# Fitting a nanobody to a NifU domain

The site posed a problem of mixed chemistry: helices bearing both greasy and positively charged side chains lay beside loops rich in cysteine, glycine and exposed backbone. A binder had to cover the nonpolar parts without stranding the polar ones. The target was the NIF system FeS cluster assembly NifU N-terminal domain-containing protein from Candidatus Nanohaloarchaea. All structures and binding effects here came from prediction, with no laboratory test behind them.

Target sequence: MCLDMYREEILDHSKRPRNEGKLEQEGVESEGKNPSCGDETDIYLKIENGEIKEIKHETDGCAISTASTSILSNRLVGMSTEEVKGLDSDWVQNELEIDLSPMRIKCAMLPVKTIQEALKE

Starting nanobody: EVQLVESGGGLVQPGGSLRLSCTASGMIFYLLDMGWYRQAPGNQRELAATIDITGYIHYADSVKGRFTISRDKNTVYLQMNSLKPEDTAVYYCHLDQLVPGLGEVDYWGQGTQVTVSS

This is the structural model for those sequences.
């Protein structure tokens, strides 16, 4: 019996995404797309004093992009915007605790790339 | 392990229709998606359509509006309408999953020939 429980987390978050919706207050909005497969996400950030305080999202995409957005929306709260600008695919795969094919890495990166675009303003 | 068995290929006139099916058997732990790829002689295998565990669907531009993918449990279907000679290829069923201890693992069927010729 394999006891790797983290992959069950991927399935759960793909079917029951956390932090889905819009912010109740004004924040930074950014739209991201994966042009290879058409995944889309709208991400809403509440940022105070250079720190992410709240994240909401509306994701229309594959199971991996949905699960990544859901899981990482919880992990990114409390990070500084400067820390987030430096995140890469290795960080994402480590947080998801999964080794992904090159195609799936694009799906997993969607939320991070979308947030990083929002932070360029 | 997972085995994929395709059916429904054949010879058809331009403008005709075919429906492919593929049934997966074996140990499926965490399904990511199922789909169809195709390979014409002398070309690389290319994606035609996928449908994932959440129902999210993706089509290649070359087949949008003509092909429809659907899934019922461990069986995936490809309805191919308005077929063109350019659709002539071997069509392969594909399944991608997460396997405990191994990570992402994918599986291929043996392929079914689709020939569109007048």
């Amino acid at each position: 019996m394999c006891l790797d429980m983290y992959r069950e987390e991927i399935l759960d978050h793909s079917k029951r995404p956390r932090n889905e919706g819009k912010l109740e207050q004004e924040g930074v909005e950014s739209e991201g797309k994966n042009p290879s497969c058409g995944d889309e996400t709208d991400i809403y950030l509440k940022i105070e004093n250079g720190e992410i305080k709240e994240i909401k999202h509306e994701t229309d995409g594959c199971a991996i992009s949905t699960a990544s957005t859901s899981i990482l929306s919880n992990r990114l709260v409390g990070m500084s915007t400067e820390e987030v600008k430096g995140l890469d695919s290795d960080w994402v795969q480590n947080e998801l605790e999964i080794d992904l094919s090159p195609m799936r890495i694009k799906c997993a990166m969607l939320p991070v790339k979308t947030i990083q675009e929002a932070l360029k303003e | 392990e997972v085995q994929l068995v395709e059916s429904g290929g054949g010879l058809v006139q331009p403008g005709g229709s075919l429906r492919l099916s593929c049934t997966a058997s074996g140990m499926i732990f965490y399904l990511l998606d199922m789909g169809w790829y195709r390979q014409a002689p002398g070309n690389q295998r290319e994606l035609a359509a996928t449908i994932d565990i959440t129902g999210y669907i993706h089509y290649a531009d070359s087949v949008k509006g003509r092909f429809t993918i659907s899934r019922d449990k461990n069986t995936v279907y490809l309805q191919m309408n308005s077929l063109k000679p350019e659709d002539t290829a071997v069509y392969y069923c594909h399944l991608d999953q997460l396997v405990p201890g191994l990570g992402e693992v994918d599986y291929w069927g043996q392929g079914t020939q689709v020939t569109v010729s007048s």

Numbering runs sequentially along each chain, without an antibody scheme. Each step modified the running best. Substitutions always belong to the binder, and the residues they contact belong to the target.

## Step 1: L32W + I53Y + E104Q

In CDR1, L32 lay against target I64 and R104, while I53 in CDR2 grazed L11, K15 and A63. CDR3's E104 hydrogen-bonded to S101 and formed a salt bridge with R104. The variant was predicted to bind worse than the starting design, and could not be placed reliably. Added bulk, lost charge or both may have been responsible.

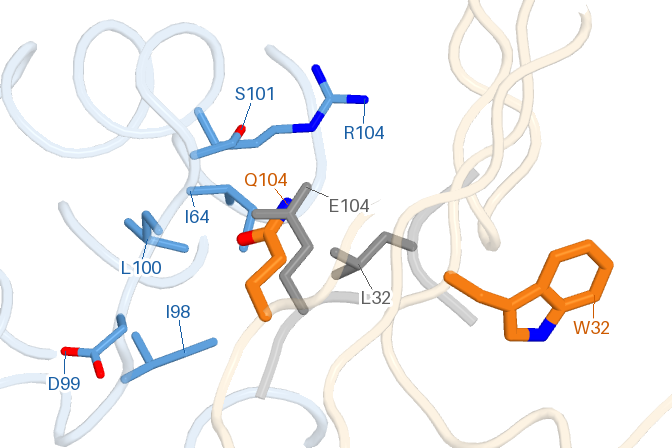
E104Q and L32W near target I64, S101 and R104, with old side chains gray, new ones orange and target residues blue. These views use one predicted model apiece and draw its polar contacts as dashes; the discussion ignores those that don't recur across predictions.

## Step 2: Y56F

Y56 in CDR2 covered target D60, G61 and C62 and hydrogen-bonded to the G38 backbone. The change seemed to help predicted binding, and became the running best. Phenylalanine kept the packing without the hydrogen bond, although binder T54 lost its hold on S14. Perhaps that bond had not repaid the cost of stripping water from the hydroxyl.

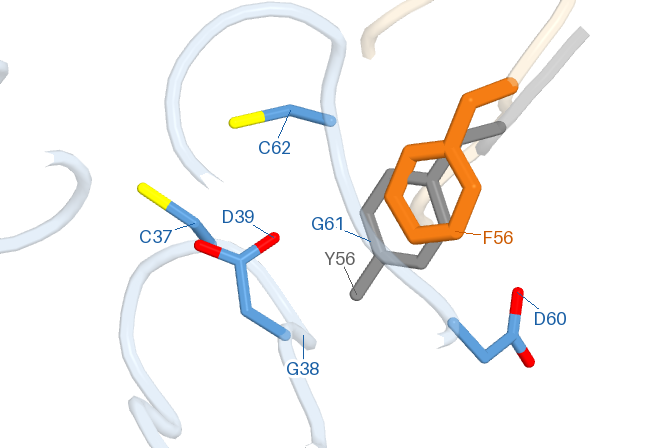
Y56F beside target G38, D60, G61 and C62.

## Step 3: L32V

L32 still rested on target I64 and R104. Valine was expected to weaken binding, and no dependable pose emerged. The shorter, beta-branched side chain probably could not fill the space as leucine did.

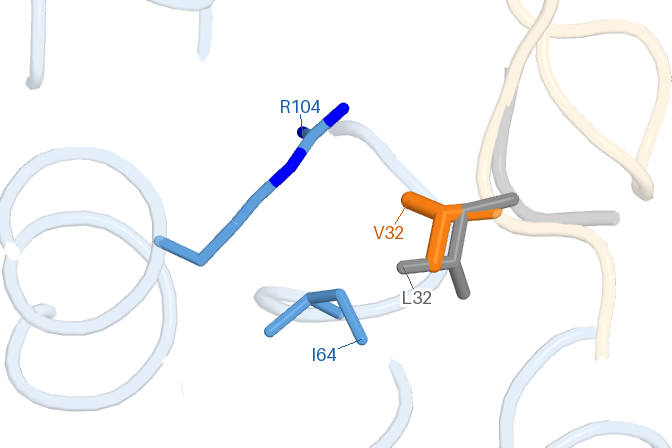
L32V beside target I64 and R104.

## Step 4: T54I + P100L + L102G

T54 in CDR2 only brushed target S14 and A63, and CDR3's P100 and L102 made no lasting contact. The computed verdict was a gain, and all three were kept. I54 settled onto S14 and A63, binder D52 reached C62, and binder L100 grazed D4 and R7. The G102 backbone hydrogen-bonded to target Y6 and D99. Fuller packing and a more pliable loop could both have contributed.

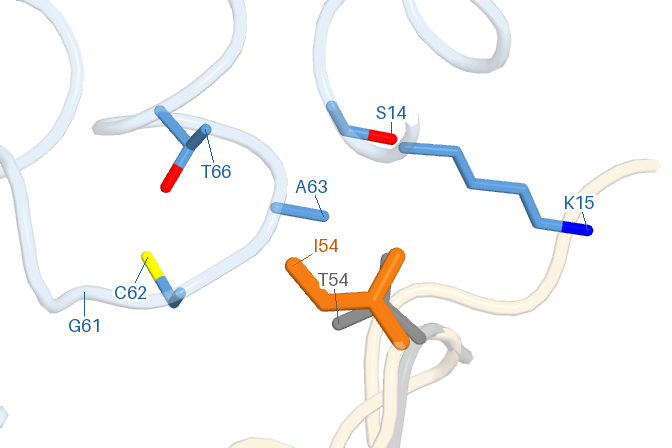
T54I near target S14, K15 and A63.

## Step 5: F56Q

F56 spanned target G38, D60, G61 and C62. With glutamine, predicted binding was lower. Q56 hydrogen-bonded to D60 but packed against only G61 and C62, while binder D52 and H58 lost their packing on C62 and C37. The patch apparently valued a broad nonpolar face over a polar partner.

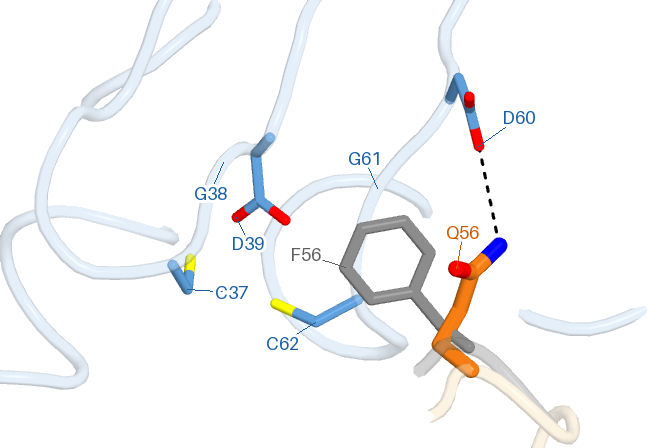
F56Q near target D60, G61 and C62.

## Step 6: I54T + G102L

I54 sat against target S14 and A63, and the G102 backbone engaged target Y6 and D99. After these reversions, the target was predicted to be bound less well than by the running best. T54 retained both partners, but L102 disengaged and binder D52 left C62. P100L alone was evidently not enough to reproduce the gain of step 4.

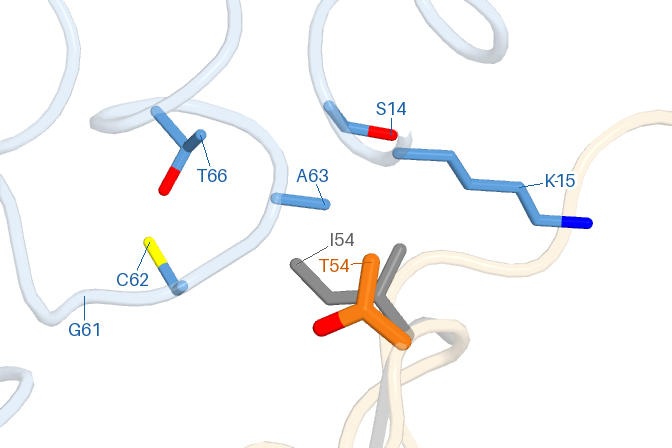
I54T near target S14 and A63.

## Step 7: D33S + I54F

D33 in CDR1 formed a salt bridge with target R104, and I54 contacted S14 and A63. The pair seemed to hurt modelled binding. S33 offered R104 only a hydrogen bond, and F54 lay on L11 and K15 in a shifted pose. Binder Y37 and W108 reached S36 and M103, but L32 left R104 and D52 lost C62 and A63. Either the missing charge or the larger ring might have displaced the binder.

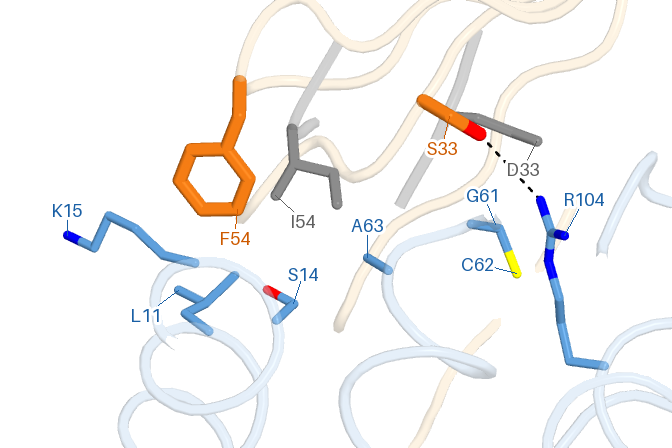
I54F and D33S near target L11, K15, A63 and R104.

## Step 8: Y30M + D96Y + E104L

Y30 in CDR1 leaned on target R7 and L11. CDR3's D96 and E104 both paired with R104, and E104 also hydrogen-bonded to target D99 and S101. The trio was expected to make binding much weaker. M30 touched R7 and I10, while Y96 and L104 merely packed against R104, which binder L32 no longer reached. Removing both acids probably left the arginine poorly compensated.

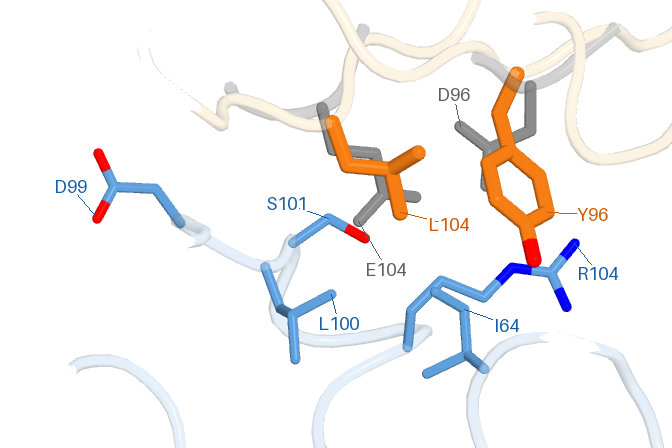
E104L and D96Y around target S101 and R104.

## Step 9: F29Y + Y30F + F56I

F29 in CDR1 had no regular partner, Y30 touched target R7 and L11, and F56 covered G38 and D60 through C62. The prediction came out as a loss. Y29's backbone bonded to R7, F30 added I10, and binder H58 and V99 gained hydrogen bonds, but I56 covered only G61 and C62. Losing that ring may have outweighed the additions.

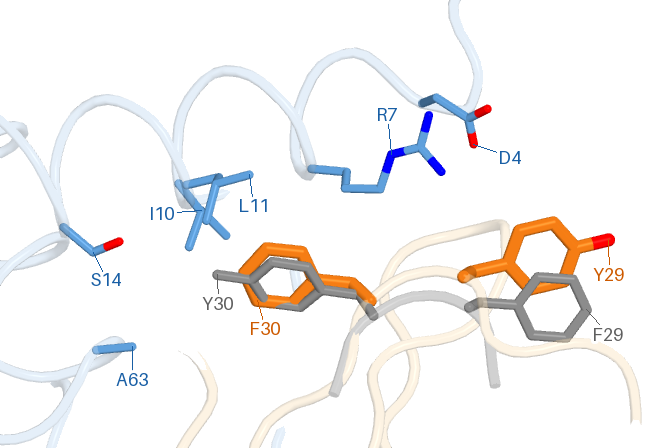
Y30F and F29Y near target R7, I10 and L11.

## Step 10: I54T + F56Y

I54 lay on target S14 and A63, and F56 on the patch around G61. Computed binding was lower for the pair. Y56 recovered its hydrogen bond to G38 and binder H58 made one to C37, but T54 lost A63 and binder D52 lost C62. Again, extra hydrogen bonds did not appear to replace nonpolar packing.

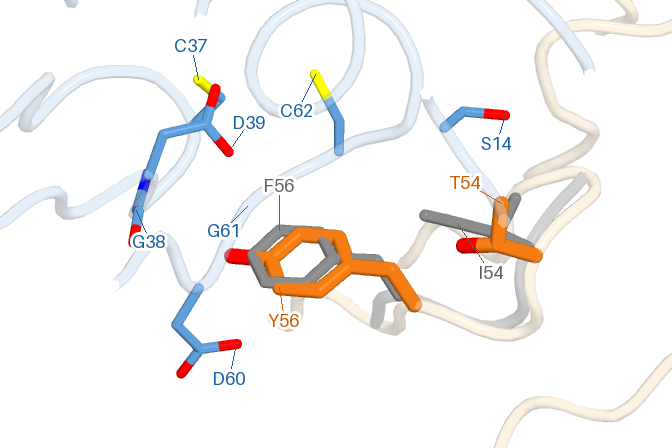
F56Y and I54T near target S14, G38, G61 and C62.

## Step 11: Y30F + V99D

Y30 contacted target R7 and L11, while CDR3's V99 had no consistent partner. This variant was predicted to bind better than the running best, and replaced it. F30 added I10, and the backbone of binder D99 bonded to Y6, although binder E104 lost its salt bridge. Phenylalanine plausibly suited the greasy helix face, but its share of the gain was not isolated.

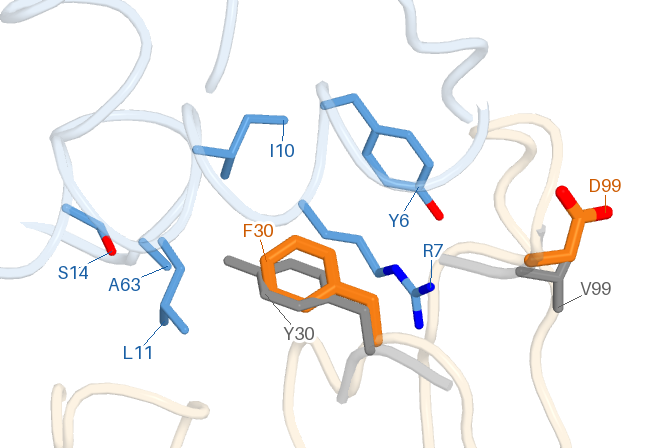
Y30F and V99D near target Y6, R7, I10 and L11.

## Step 12: F56Y + G102R

F56 covered target G38 and D60 through C62, and G102 shared a backbone hydrogen bond with target D99. The changes seemed to harm predicted binding. R102 kept that bond and added a salt bridge to the same aspartate, but Y56 no longer packed on G38 and, amid other rearrangements, binder F30 lost I10. The tyrosine, disfavored before, may explain the decline.

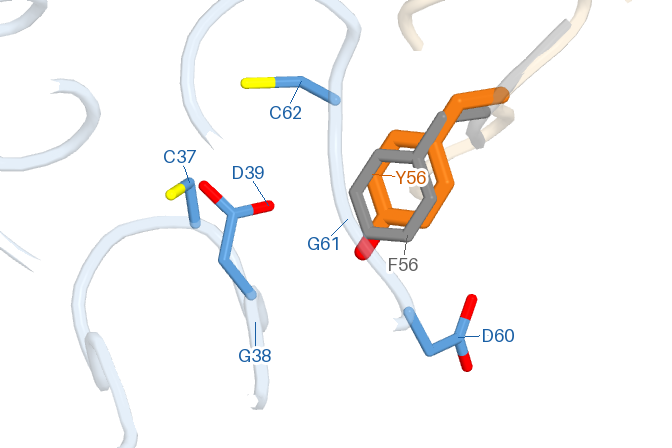
F56Y near target G38, D60, G61 and C62.

## Step 13: F56Y + D99V

F56 occupied the same patch, and binder D99 met target Y6 through its backbone. These reversions were expected to loosen binding. V99 preserved that bond and Y56 bonded to the C37 and G38 backbones, while binder E104 lost contact with target L100. The result fitted a preference for phenylalanine, leaving the aspartate's role unresolved.

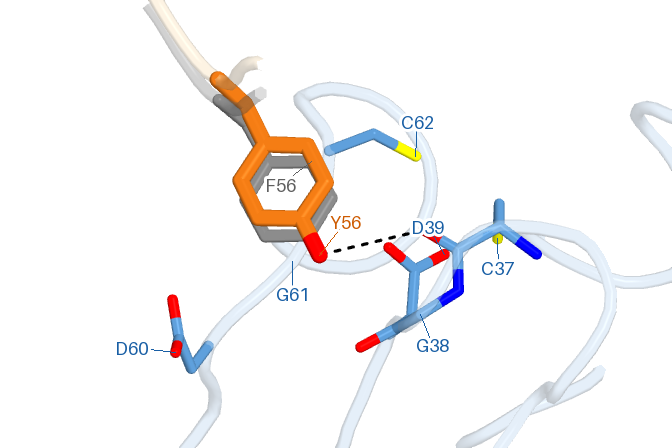
F56Y near target C37, G38 and C62.

## Step 14: L32E + D99R

L32 rested on target I64 and R104, and binder D99 bonded to Y6. The computed verdict was a large loss. Neither new residue held a contact, and binder H58 and G102 lost theirs, although binder L100 reached R7 and E104 regained its salt bridge. Glutamate probably suited I64 poorly despite the nearby arginine, but D99R may also have contributed.

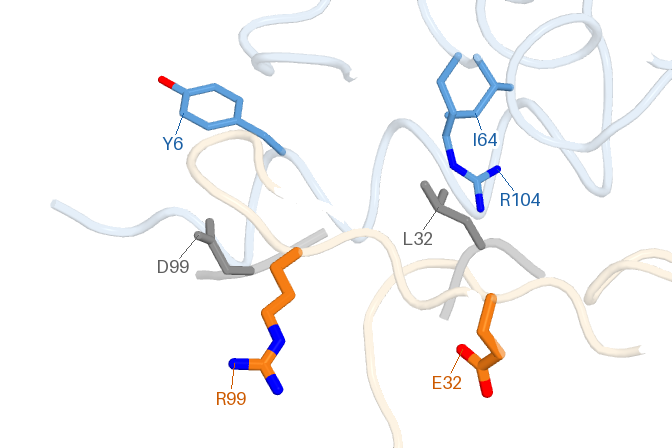
L32E and D99R near target Y6, I64 and R104.

## Step 15: D96A + G101R + G103R

In CDR3, D96 paired with target R104, G101 skimmed Y6 and E97, and G103 skimmed target D99. Predicted binding was higher, and all three were carried forward. A96 and R101 made only glancing contacts, R103 packed against target D99, and binder E104 recovered its salt bridge. With binder D33 and E104 both attending R104, a third acid may have been unnecessary.

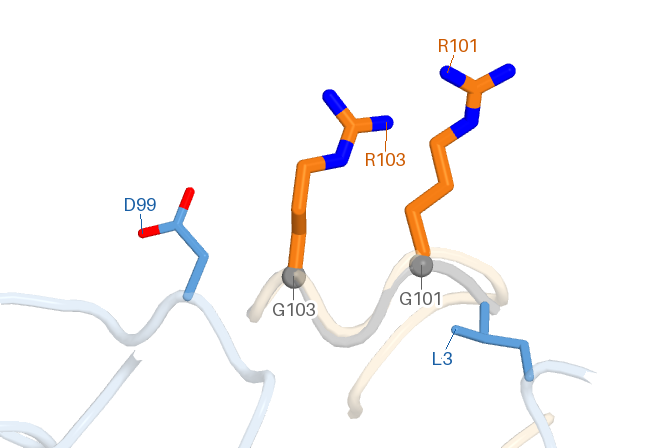
G101R and G103R near target L3 and D99.

## Step 16: F30Y + L32Y + E104T

F30 covered target R7, I10 and L11, L32 met I64 and R104, and binder E104 engaged target D99 through S101 as well as R104. The variant was predicted to bind far worse than the running best and had no reliable placement. As in step 1, a ring at 32 came with loss of the glutamate, so their effects could not be separated.

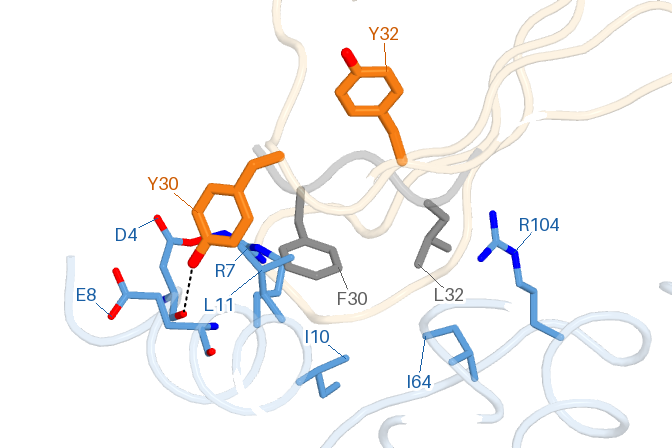
F30Y and L32Y near target R7, L11, I64 and R104.

## Step 17: D33N + L98R

D33 paired with target R104, while CDR3's L98 lightly touched target R7, I98 and L100. The changes seemed to hurt modelled binding severely, leaving the pose uncertain. Removing an acid and adding a cation near the target's arginines may have been doubly unfavorable.

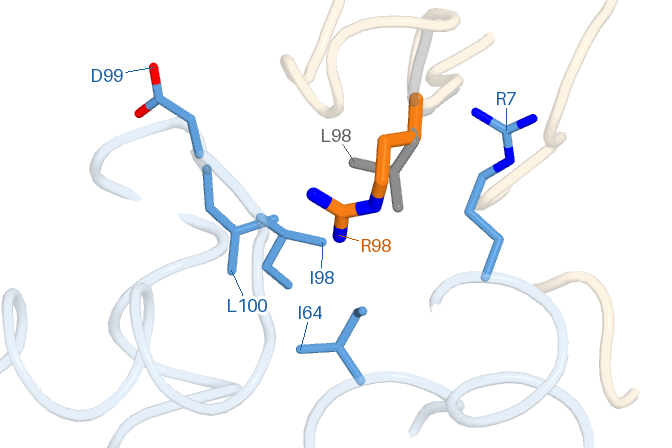
L98R near target R7, I98 and L100, with the variant overlaid on the earlier design's pose.

## Step 18: I54T + F56R + A96D

I54 contacted target S14, K15 and A63, F56 covered its usual patch, and A96 grazed R104. The combination was expected to weaken binding greatly. D96 restored its salt bridge, but the pose moved: R56 went to S14 and T66, and T54 kept only K15. Binder L32, D52 and H58 lost packing too, suggesting that the nonpolar CDR2 pair had helped hold the orientation.

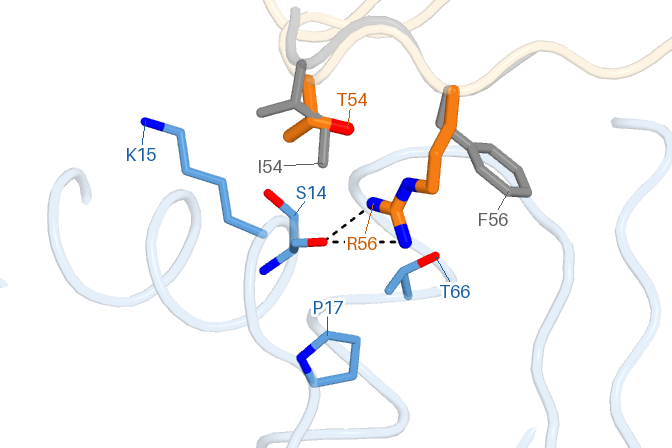
F56R and I54T near target S14, K15 and T66, with the old binder overlaid on the new pose.

## Step 19: L98E

L98 made only light contact with target R7, I98 and L100. The prediction was a heavy loss, with no trustworthy pose. Such faint contacts hardly explain it. Since arginine there had also accompanied a large loss, the position may tolerate charge poorly, or leucine may support the shape of CDR3.

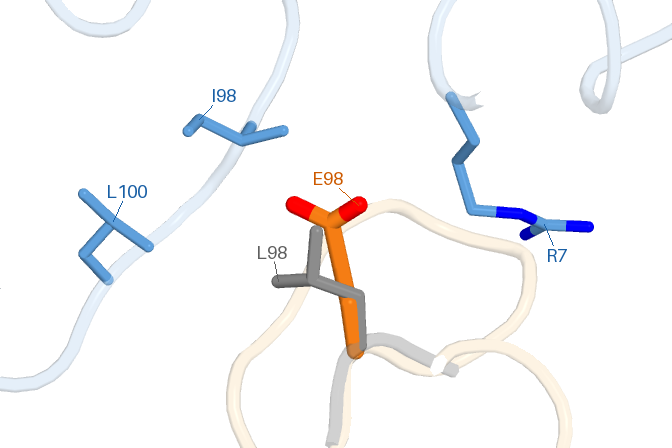
L98E near target R7, I98 and L100, with the variant overlaid on the earlier design's pose.

## The resulting design

The best design came from step 15 and carried Y30F + T54I + Y56F + D96A + V99D + P100L + G101R + L102G + G103R. It was predicted to bind far better than the start, with a confidently modelled interface.

Final nanobody: EVQLVESGGGLVQPGGSLRLSCTASGMIFFLLDMGWYRQAPGNQRELAATIDIIGFIHYADSVKGRFTISRDKNTVYLQMNSLKPEDTAVYYCHLAQLDLRGREVDYWGQGTQVTVSS

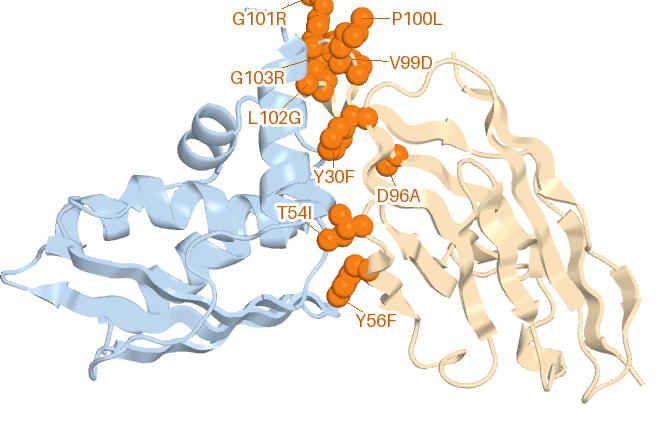
The final complex, with the target pale blue, the binder pale orange and side chains that differ from the start as orange spheres.

## What this target wants

The predictions favored nonpolar cover from the binder: F56 over target G38 and D60 through C62, L32 against I64 and R104, and leucine at 98. Single substitutions supported each of these. With support only from combinations, they also favored I54 against S14, K15 and A63, and F30 along R7, I10 and L11.

The preferred polar arrangement placed binder D33 and E104 on target R104, with E104 also holding S101, while the acid at 96 was dispensable in the final context. Binder D52 and H58, never varied, bonded to the backbone at A63 and S36. CDR3 used its own backbone to bond to target R7 from positions 99 and 100, and to target D99 from G102 and E104.

The predictions argued against resizing or charging binder L32, charging L98, neutralizing D33 or E104, and trading the plain ring at 56 for an extra hydrogen bond.